Student: The target is a DUF4160 domain-containing protein from the Bacteroidota/Chlorobiota group.

Target sequence: MPTVFEILGYRFFFYSNESNEPIHVHVEKGDAEAKIWMNPILEQYAYGFKSRERKEIIKLAKENSDKIIKSWNEHFKK

Starting nanobody, numbered sequentially: EVQLVESGGGLVQPGGSLRLSCAASGVTSSNNAMGWFRQAPGKGREFVATHSIRNGVGRTNYADSVKGRFTISRDNAGNSVYLQMNSLRAEDTAVYYCLFREFPLSRDSFGYLYWGQGTQVTVSS

Folding the sequences together gives this model.
Amino acid sequence: MPTVFEILGYRFFFYSNESNEPIHVHVEKGDAEAKIWMNPILEQYAYGFKSRERKEIIKLAKENSDKIIKSWNEHFKK
Amino acid sequence: EVQLVESGGGLVQPGGSLRLSCAASGVTSSNNAMGWFRQAPGKGREFVATHSIRNGVGRTNYADSVKGRFTISRDNAGNSVYLQMNSLRAEDTAVYYCLFREFPLSRDSFGYLYWGQGTQVTVSS
């Protein structure tokens, strides 16, 4: 599960076997996890996060979208 | 490779109960999460419940819509997960998918997310 980056305790990462899905990123902190589509940027699911954290995750995904997309393409050789 | 087999779906009246089971085979990691998502006709797949084990500590999470009605549990070996669904409602009608995910020891290790084939739950008056 390669880490794309980590900020404010949130780890943004990919699972190794999701190459056939639309571009997205997973976010974890402790036992909490979210899945965020990148085109458009939209939460598919989140559990264990507070409402403030869910909003912050979306903001961070938007601010780092170029890095996430580049990392996705490099990781899945697309 | 992890494989997941769900069972226990069926047709039930509102207010009834069902117990879903999911057996995982090929499990090599003790740090993992198992759980349930569901997909109703014409909707996206939505979170229901998870049971995670990380460093010997188990934790559960539930969607707000099922809290107090559904209970997730694991067997002692941790390779099967169960969903006890009580007080079922028409809106619980969906295909229920088992999920298995790994928490690798290294942040840069390979990790995989697995889904079952799904089991139909129909709540009909």
């Amino acid at each position: 599960m390669p880490t794309v980056f980590e900020i404010l305790g949130y780890r943004f990462f990919f699972y190794s076997n999701e190459s056939n899905e639309p571009i997205h990123v997973h976010v974890e902190k402790g036992d909490a996890e979210a899945k965020i589509w990148m085109n458009p940027i939209l939460e598919q699911y989140a559990y264990g996060f507070k409402s403030r954290e869910r909003k912050e995750i979306i903001k961070l995904a938007k601010e780092n979208s170029d890095k996430i997309i580049k990392s996705w393409n490099e990781h899945f050789k697309k | 490779e992890v494989q997941l087999v769900e069972s226990g779906g069926g047709l039930v009246q509102p207010g009834g109960s069902l117990r879903l089971s999911c057996a995982a085979s090929g499990v090599t990691s003790s740090n993992n999460a198992m759980g349930w998502f569901r997909q109703a006709p014409g909707k996206g797949r939505e979170f229901v419940a998870t049971h995670s084990i990380r460093n010997g500590v188990g934790r559960t999470n539930y969607a707000d819509s099922v809290k107090g009605r559904f209970t997730i549990s694991r067997d002692n070996a941790g390779n099967s997960v169960y969903l006890q669904m009580n007080s079922l409602r028409a809106e619980d009608t969906a295909v229920y998918y088992c999920l298995f995910r790994e928490f690798p020891l290294s942040r840069d290790s390979f990790g995989y997310l697995y889904w079952g084939q799904g089991t139909q739950v129909t709540v009909s008056s």

Tutor: Every structure here is modeled, and every verdict on binding is a prediction from a computed interface score, not a measurement.

Student: The first trial puts glycine in place of Ala33 in CDR1, phenylalanine in place of Thr50 in CDR2, and serine in place of Gly111 and arginine in place of Tyr112 in CDR3. What happens?

Tutor: This is a better predicted binder and becomes the running best. Ser111 keeps glycine's backbone hydrogen bonds to the target's Ser16 and adds packing against Tyr15. Phe50, like threonine, rests on the target's Tyr47, which plausibly suits an aromatic partner. Arg112 retains tyrosine's contact with the target's Asn17 but not Ser16, and position 33 makes no lasting contact either way. No single mutation can take the credit.

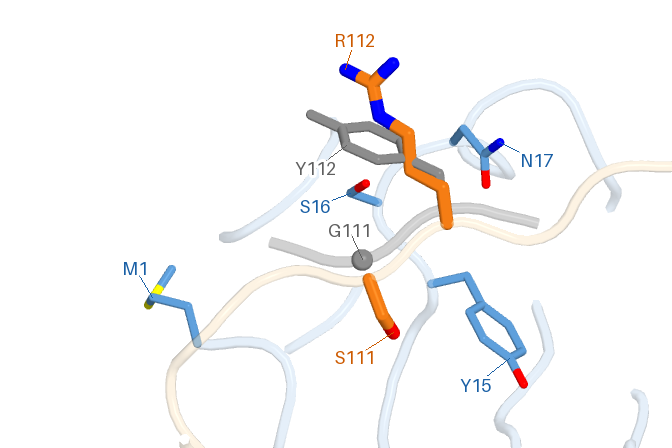
Serine in place of Gly111 and arginine in place of Tyr112 near the target's Tyr15, Ser16 and Asn17, with old side chains gray, new ones orange and target residues blue. The close-ups each come from a single predicted structure, whose polar contacts are dashed; the text counts only contacts that most of the models share.

Student: What about lysine in place of Arg59, in CDR2?

Tutor: Predicted binding is essentially unchanged, so Arg59 stays. Arginine packs against the target's Asp31, while lysine forms a salt bridge with it that brings no evident gain.

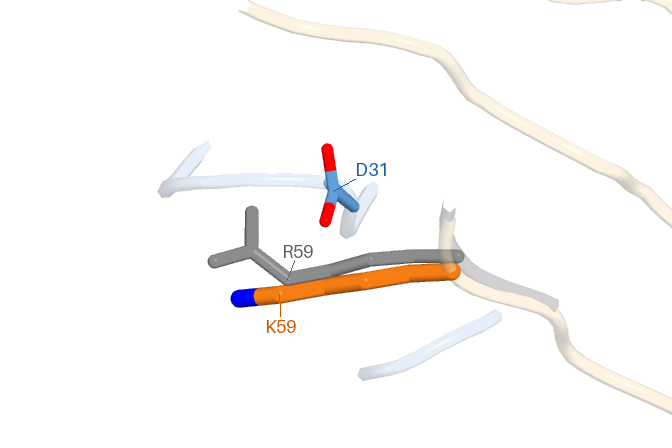
Lysine in place of Arg59, beside the target's Asp31.

Student: Next come lysine in place of Arg54 in CDR2 and, in CDR3, leucine in place of Arg101, glycine in place of Ser111 and glutamate in place of Arg112.

Tutor: That scores far below the running best, with no reliable binding pose. In the running best, Arg101 forms salt bridges with the target's Glu28 and Glu33 and a hydrogen bond with Tyr15, none of which leucine's side chain can make. It is a likely cause, but the mutations also alter Arg54's links to the target's Glu28 and Gly30, Ser111's packing and Arg112's contact.

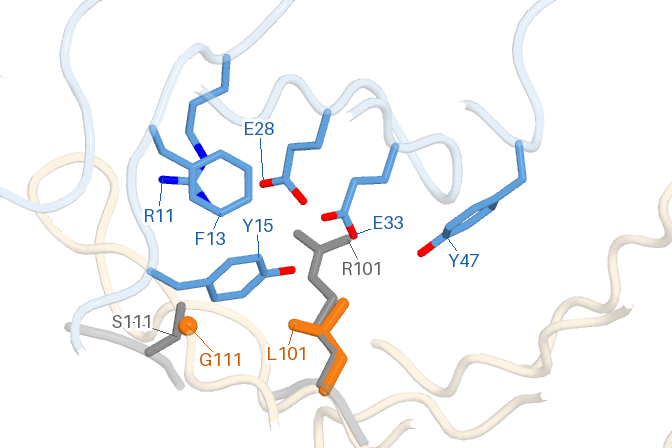
Leucine in place of Arg101 and glycine in place of Ser111, overlaid on the earlier pose with the target's Tyr15, Glu28 and Glu33.

Student: And tyrosine in place of Arg59?

Tutor: It scores level with the running best and is not kept. Tyrosine packs against the target's Asp31 as arginine does, so a positive charge seems unnecessary here.

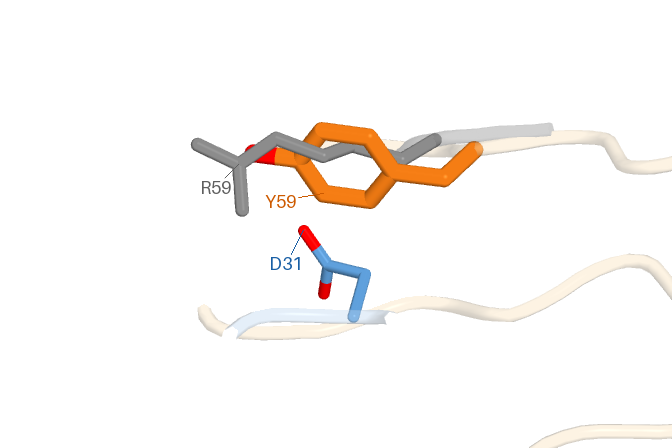
Tyrosine in place of Arg59, next to the target's Asp31.

Student: Suppose we have arginine in place of Phe50, arginine in place of Ser111, tryptophan in place of Arg112 and phenylalanine in place of Leu113, also in CDR3?

Tutor: Predicted binding is much weaker, and no convincing complex emerges. The mutations replace Phe50's ring against the target's Tyr47 with a charge, and enlarge the CDR3 residues lying along the target's Tyr15 to Asn17. Crowding that closely hydrogen-bonded stretch could explain it, though no mutation is isolated.

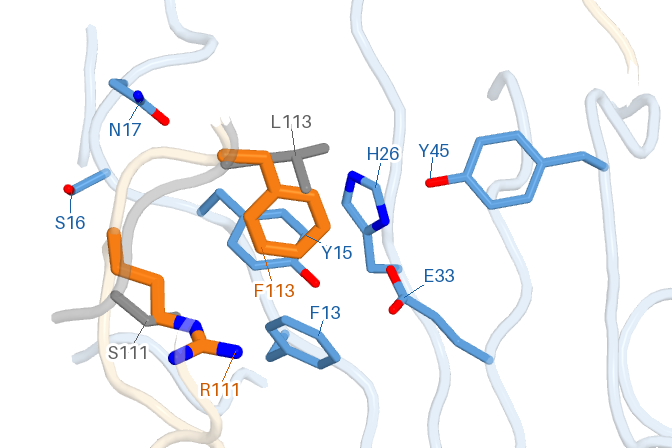
Arginine in place of Ser111 and phenylalanine in place of Leu113, overlaid on the earlier pose with the target's Tyr15, Ser16 and Asn17.

Student: How does asparagine in place of Ser109, in CDR3, fare?

Tutor: It performs about equally in silico, so serine stays. Either residue only grazes the target's Pro2.

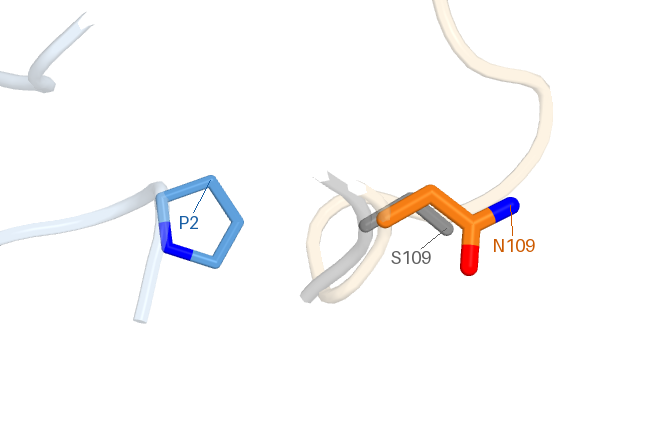
Asparagine in place of Ser109, near the target's Pro2.

Student: And glycine in place of Ser109?

Tutor: The score holds steady, leaving the running best as it is. Glycine also just brushes the target's Pro2, suggesting that this side chain contributes little. Elsewhere, the binder's Arg54 loses its hydrogen bond to the backbone of the target's Gly30 without apparent cost.

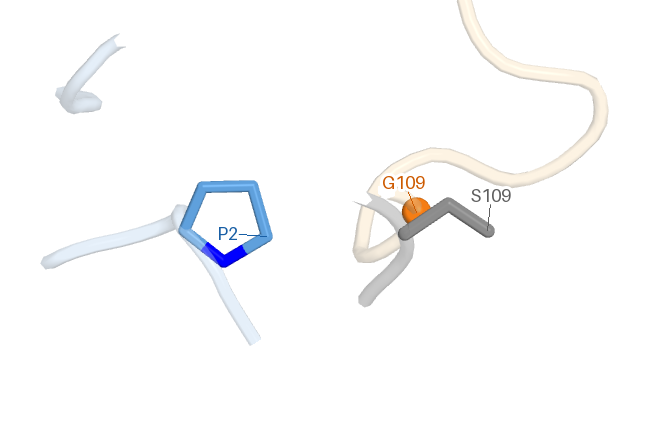
Glycine in place of Ser109, near the target's Pro2.

Student: What does phenylalanine in place of Arg101 do?

Tutor: It makes a far poorer predicted binder, with no dependable pose. A ring might pack against the target's Tyr15, but it cannot replace arginine's hydrogen bond there or its salt bridges to Glu28 and Glu33. This mutation stands alone, so it ties the loss to position 101, probably through those polar contacts.

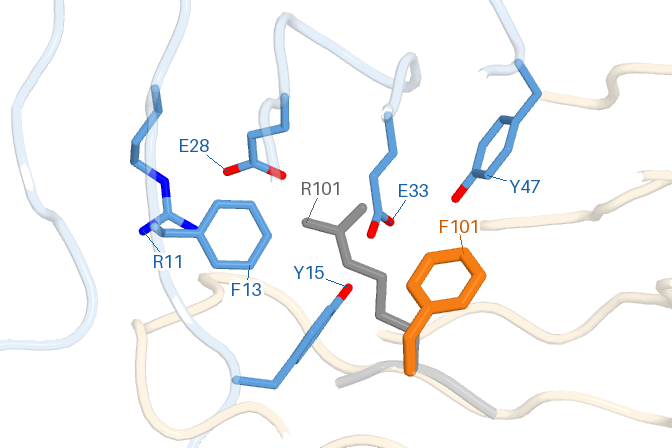
Phenylalanine in place of Arg101, overlaid on the earlier pose with the target's Tyr15, Glu28 and Glu33.

Student: How about phenylalanine in place of Leu113 by itself?

Tutor: Predicted binding is about the same, and leucine remains. Both residues pack against the target's Tyr15 and make a backbone hydrogen bond to Asn17. Either hydrophobic side chain seems to fit, so this mutation alone does not explain the drop in the fifth trial.

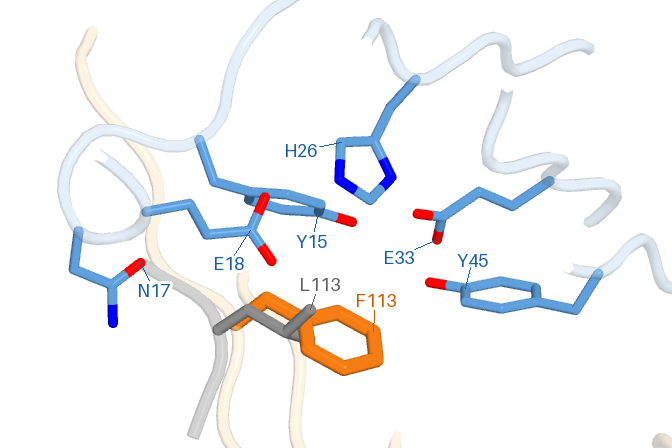
Phenylalanine in place of Leu113, by the target's Tyr15 and Asn17.

Student: And histidine in place of Arg59?

Tutor: It is comparable by the score and is not adopted. Histidine takes over arginine's packing against the target's Asp31. With lysine and tyrosine also tolerated, this position looks permissive.

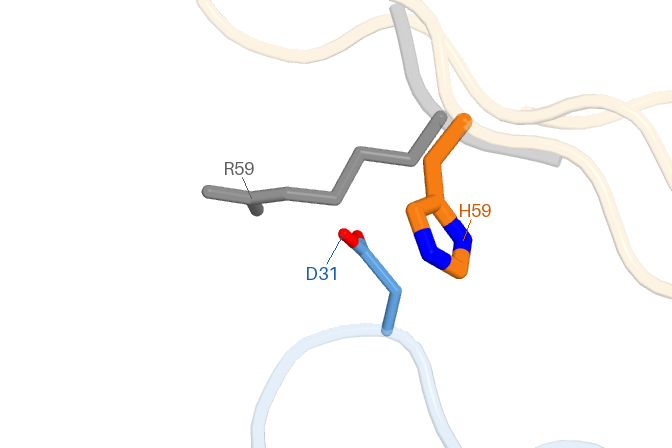
Histidine in place of Arg59, alongside the target's Asp31.

Student: What follows from proline in place of Arg107, in CDR3?

Tutor: It underperforms badly in silico, and no trustworthy pose is found. Arg107 forms a salt bridge with the target's Glu6, packs against Glu6 and Arg11, and makes a backbone hydrogen bond to Thr3. Proline removes the charge and constrains the backbone, and either could matter.

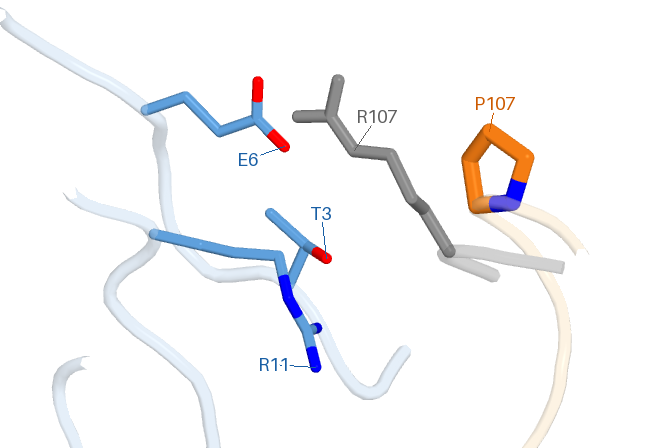
Proline in place of Arg107, with the target's Thr3, Glu6 and Arg11.

Student: What about tyrosine in place of Ser29, in CDR1?

Tutor: This scores above the running best and replaces it. Neither residue has a persistent contact with the target, and the binder's Arg107 loses its backbone hydrogen bond to the target's Thr3, so the contacts do not explain the gain.

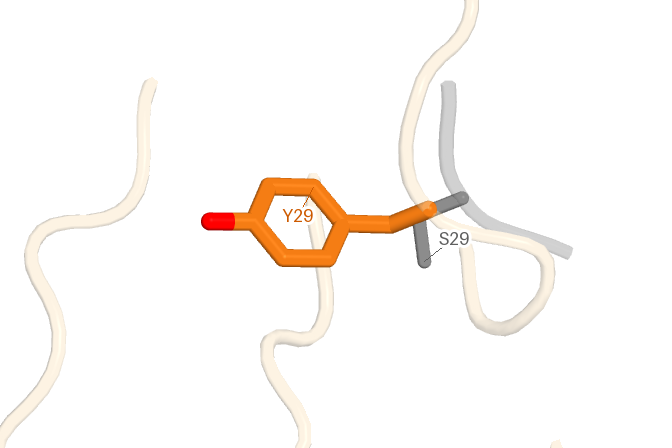
Tyrosine in place of Ser29, with no target residue close enough to draw.

Student: Now take threonine in place of Phe50, proline in place of Arg107, glycine in place of Ser111 and tyrosine in place of Arg112.

Tutor: The combination is inferior by the score and is set aside. Pro107 gives up the salt bridge to the target's Glu6 and only skims the surface. The other mutations restore starting residues: Gly111 loses the packing on the target's Tyr15, Thr50 still meets Tyr47, and Tyr112 regains Ser16. A pose survives here, so proline's effect may depend on the surrounding sequence.

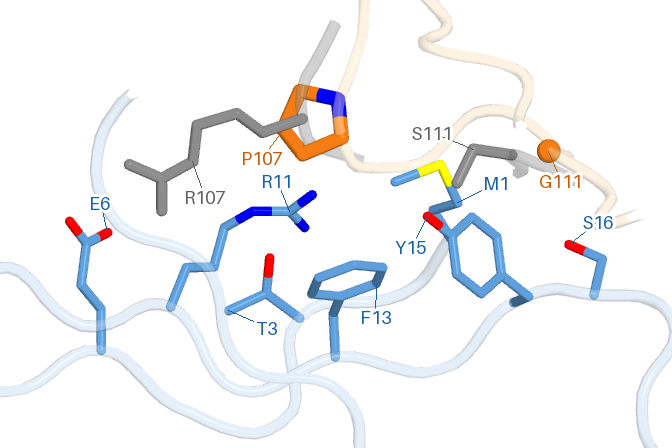
Proline in place of Arg107 and glycine in place of Ser111, with the target's Glu6, Arg11, Tyr15 and Ser16.

Student: And serine in place of Arg54, with methionine in place of Arg101, valine in place of Asp108 and isoleucine in place of Ser111 in CDR3?

Tutor: Predicted binding is far weaker, with no credible pose. Serine cannot supply Arg54's salt bridge to the target's Asp31, nor methionine Arg101's to Glu28 and Glu33. Isoleucine may crowd the target's Tyr15, while Asp108 has no stable contact to lose. The result fits a need for Arg101, without separating the mutations.

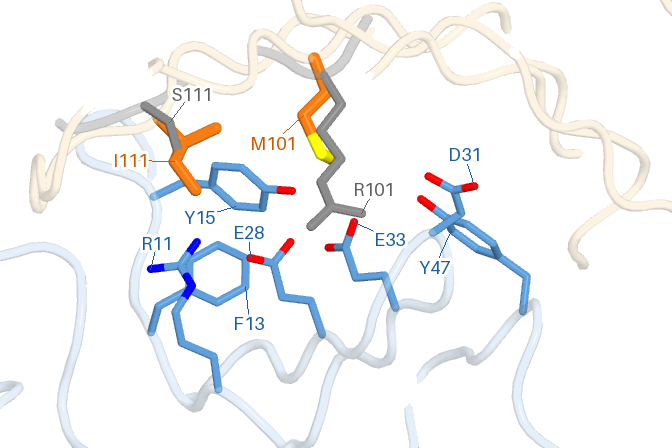
Methionine in place of Arg101 and isoleucine in place of Ser111, overlaid on the earlier pose with the target's Tyr15, Glu28 and Glu33.

Student: What of asparagine in place of Ser111?

Tutor: It is a poorer predicted binder, so serine stays. Asparagine keeps both the packing on the target's Tyr15 and the backbone hydrogen bonds to Ser16. The contacts give no clear reason, though a larger side chain may fit less comfortably.

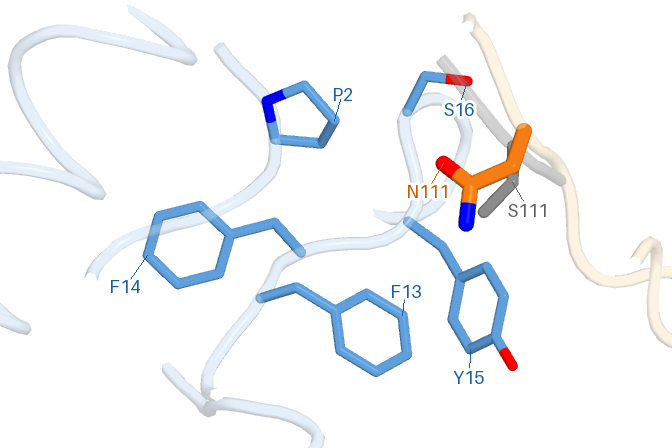
Asparagine in place of Ser111, by the target's Phe13, Tyr15 and Ser16.

Student: And proline in place of Leu113?

Tutor: That scores far below the running best and yields no reliable pose. Leucine and phenylalanine both pack on the target's Tyr15 and bond to Asn17 through their backbone. Proline lacks an amide hydrogen and restricts the chain, which probably disrupts this arrangement.

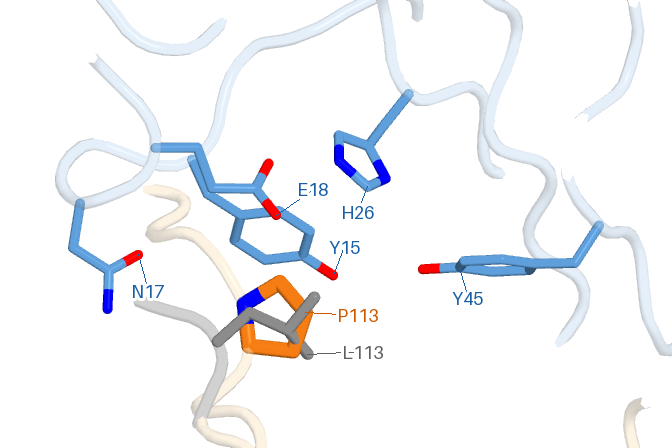
Proline in place of Leu113, overlaid on the earlier pose with the target's Tyr15 and Asn17.

Student: How does alanine in place of Pro104, in CDR3, fare?

Tutor: It outperforms the running best by a wide margin in silico and is kept. Proline has no lasting contact here, and alanine only grazes the target's Arg11. Elsewhere, the binder's Phe110 gains packing on the target's Pro2, Phe50 reaches Asp31, and Arg107 regains its bond to Thr3. Arg107 stops packing on the target's Arg11, and Arg101 on Tyr15. Removing proline may let the loop settle more favorably.

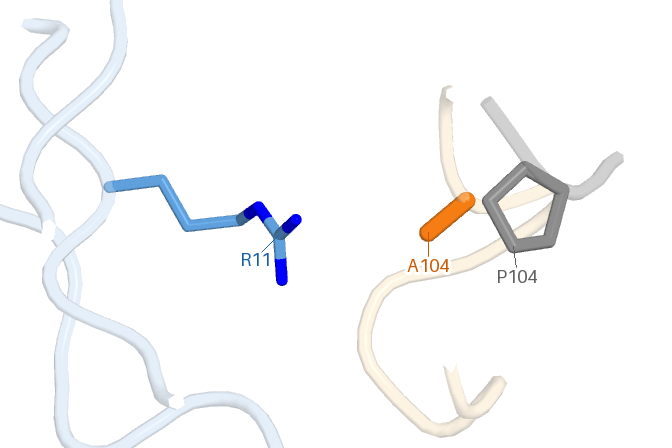
Alanine in place of Pro104, near the target's Arg11.

Student: Which design is best overall?

Tutor: The one carrying Tyr29, Gly33, Phe50, Ala104, Ser111 and Arg112. It is a far better predicted binder than the start, with a confidently modeled interface.

Final sequence: EVQLVESGGGLVQPGGSLRLSCAASGVTYSNNGMGWFRQAPGKGREFVAFHSIRNGVGRTNYADSVKGRFTISRDNAGNSVYLQMNSLRAEDTAVYYCLFREFALSRDSFSRLYWGQGTQVTVSS

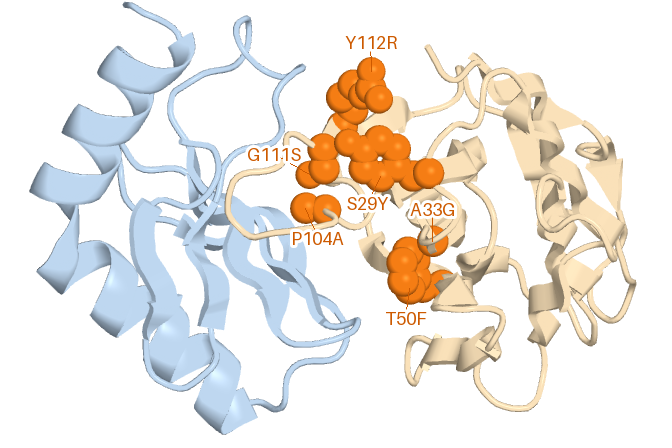
The final complex, with the target pale blue, the binder pale orange and side chains that differ from the start as orange spheres.

Student: So what does this target want from a binder?

Tutor: The predictions favor positive side chains facing its acidic residues: Arg101 at the target's Glu28 and Glu33, Arg107 at Glu6 and, less directly tested, Arg54 at Asp31. Along the target's Tyr15 to Asn17, they favor backbone hydrogen bonding, with a small serine at binder position 111 and leucine or phenylalanine at 113. The modeled interface also uses aromatic packing: the binder's Phe37, Phe47, Phe50 and Trp115 cover the target's Tyr45 and Tyr47, and Phe110 meets Pro2, Ser16 and His75.

Alanine at binder position 104 and tyrosine at 29 are favored, apparently for indirect reasons, while 59 and 109 tolerate every substitution tried. The predictions argue against hydrophobic replacements for Arg101, larger residues at 111, and proline at 104, 107 or 113.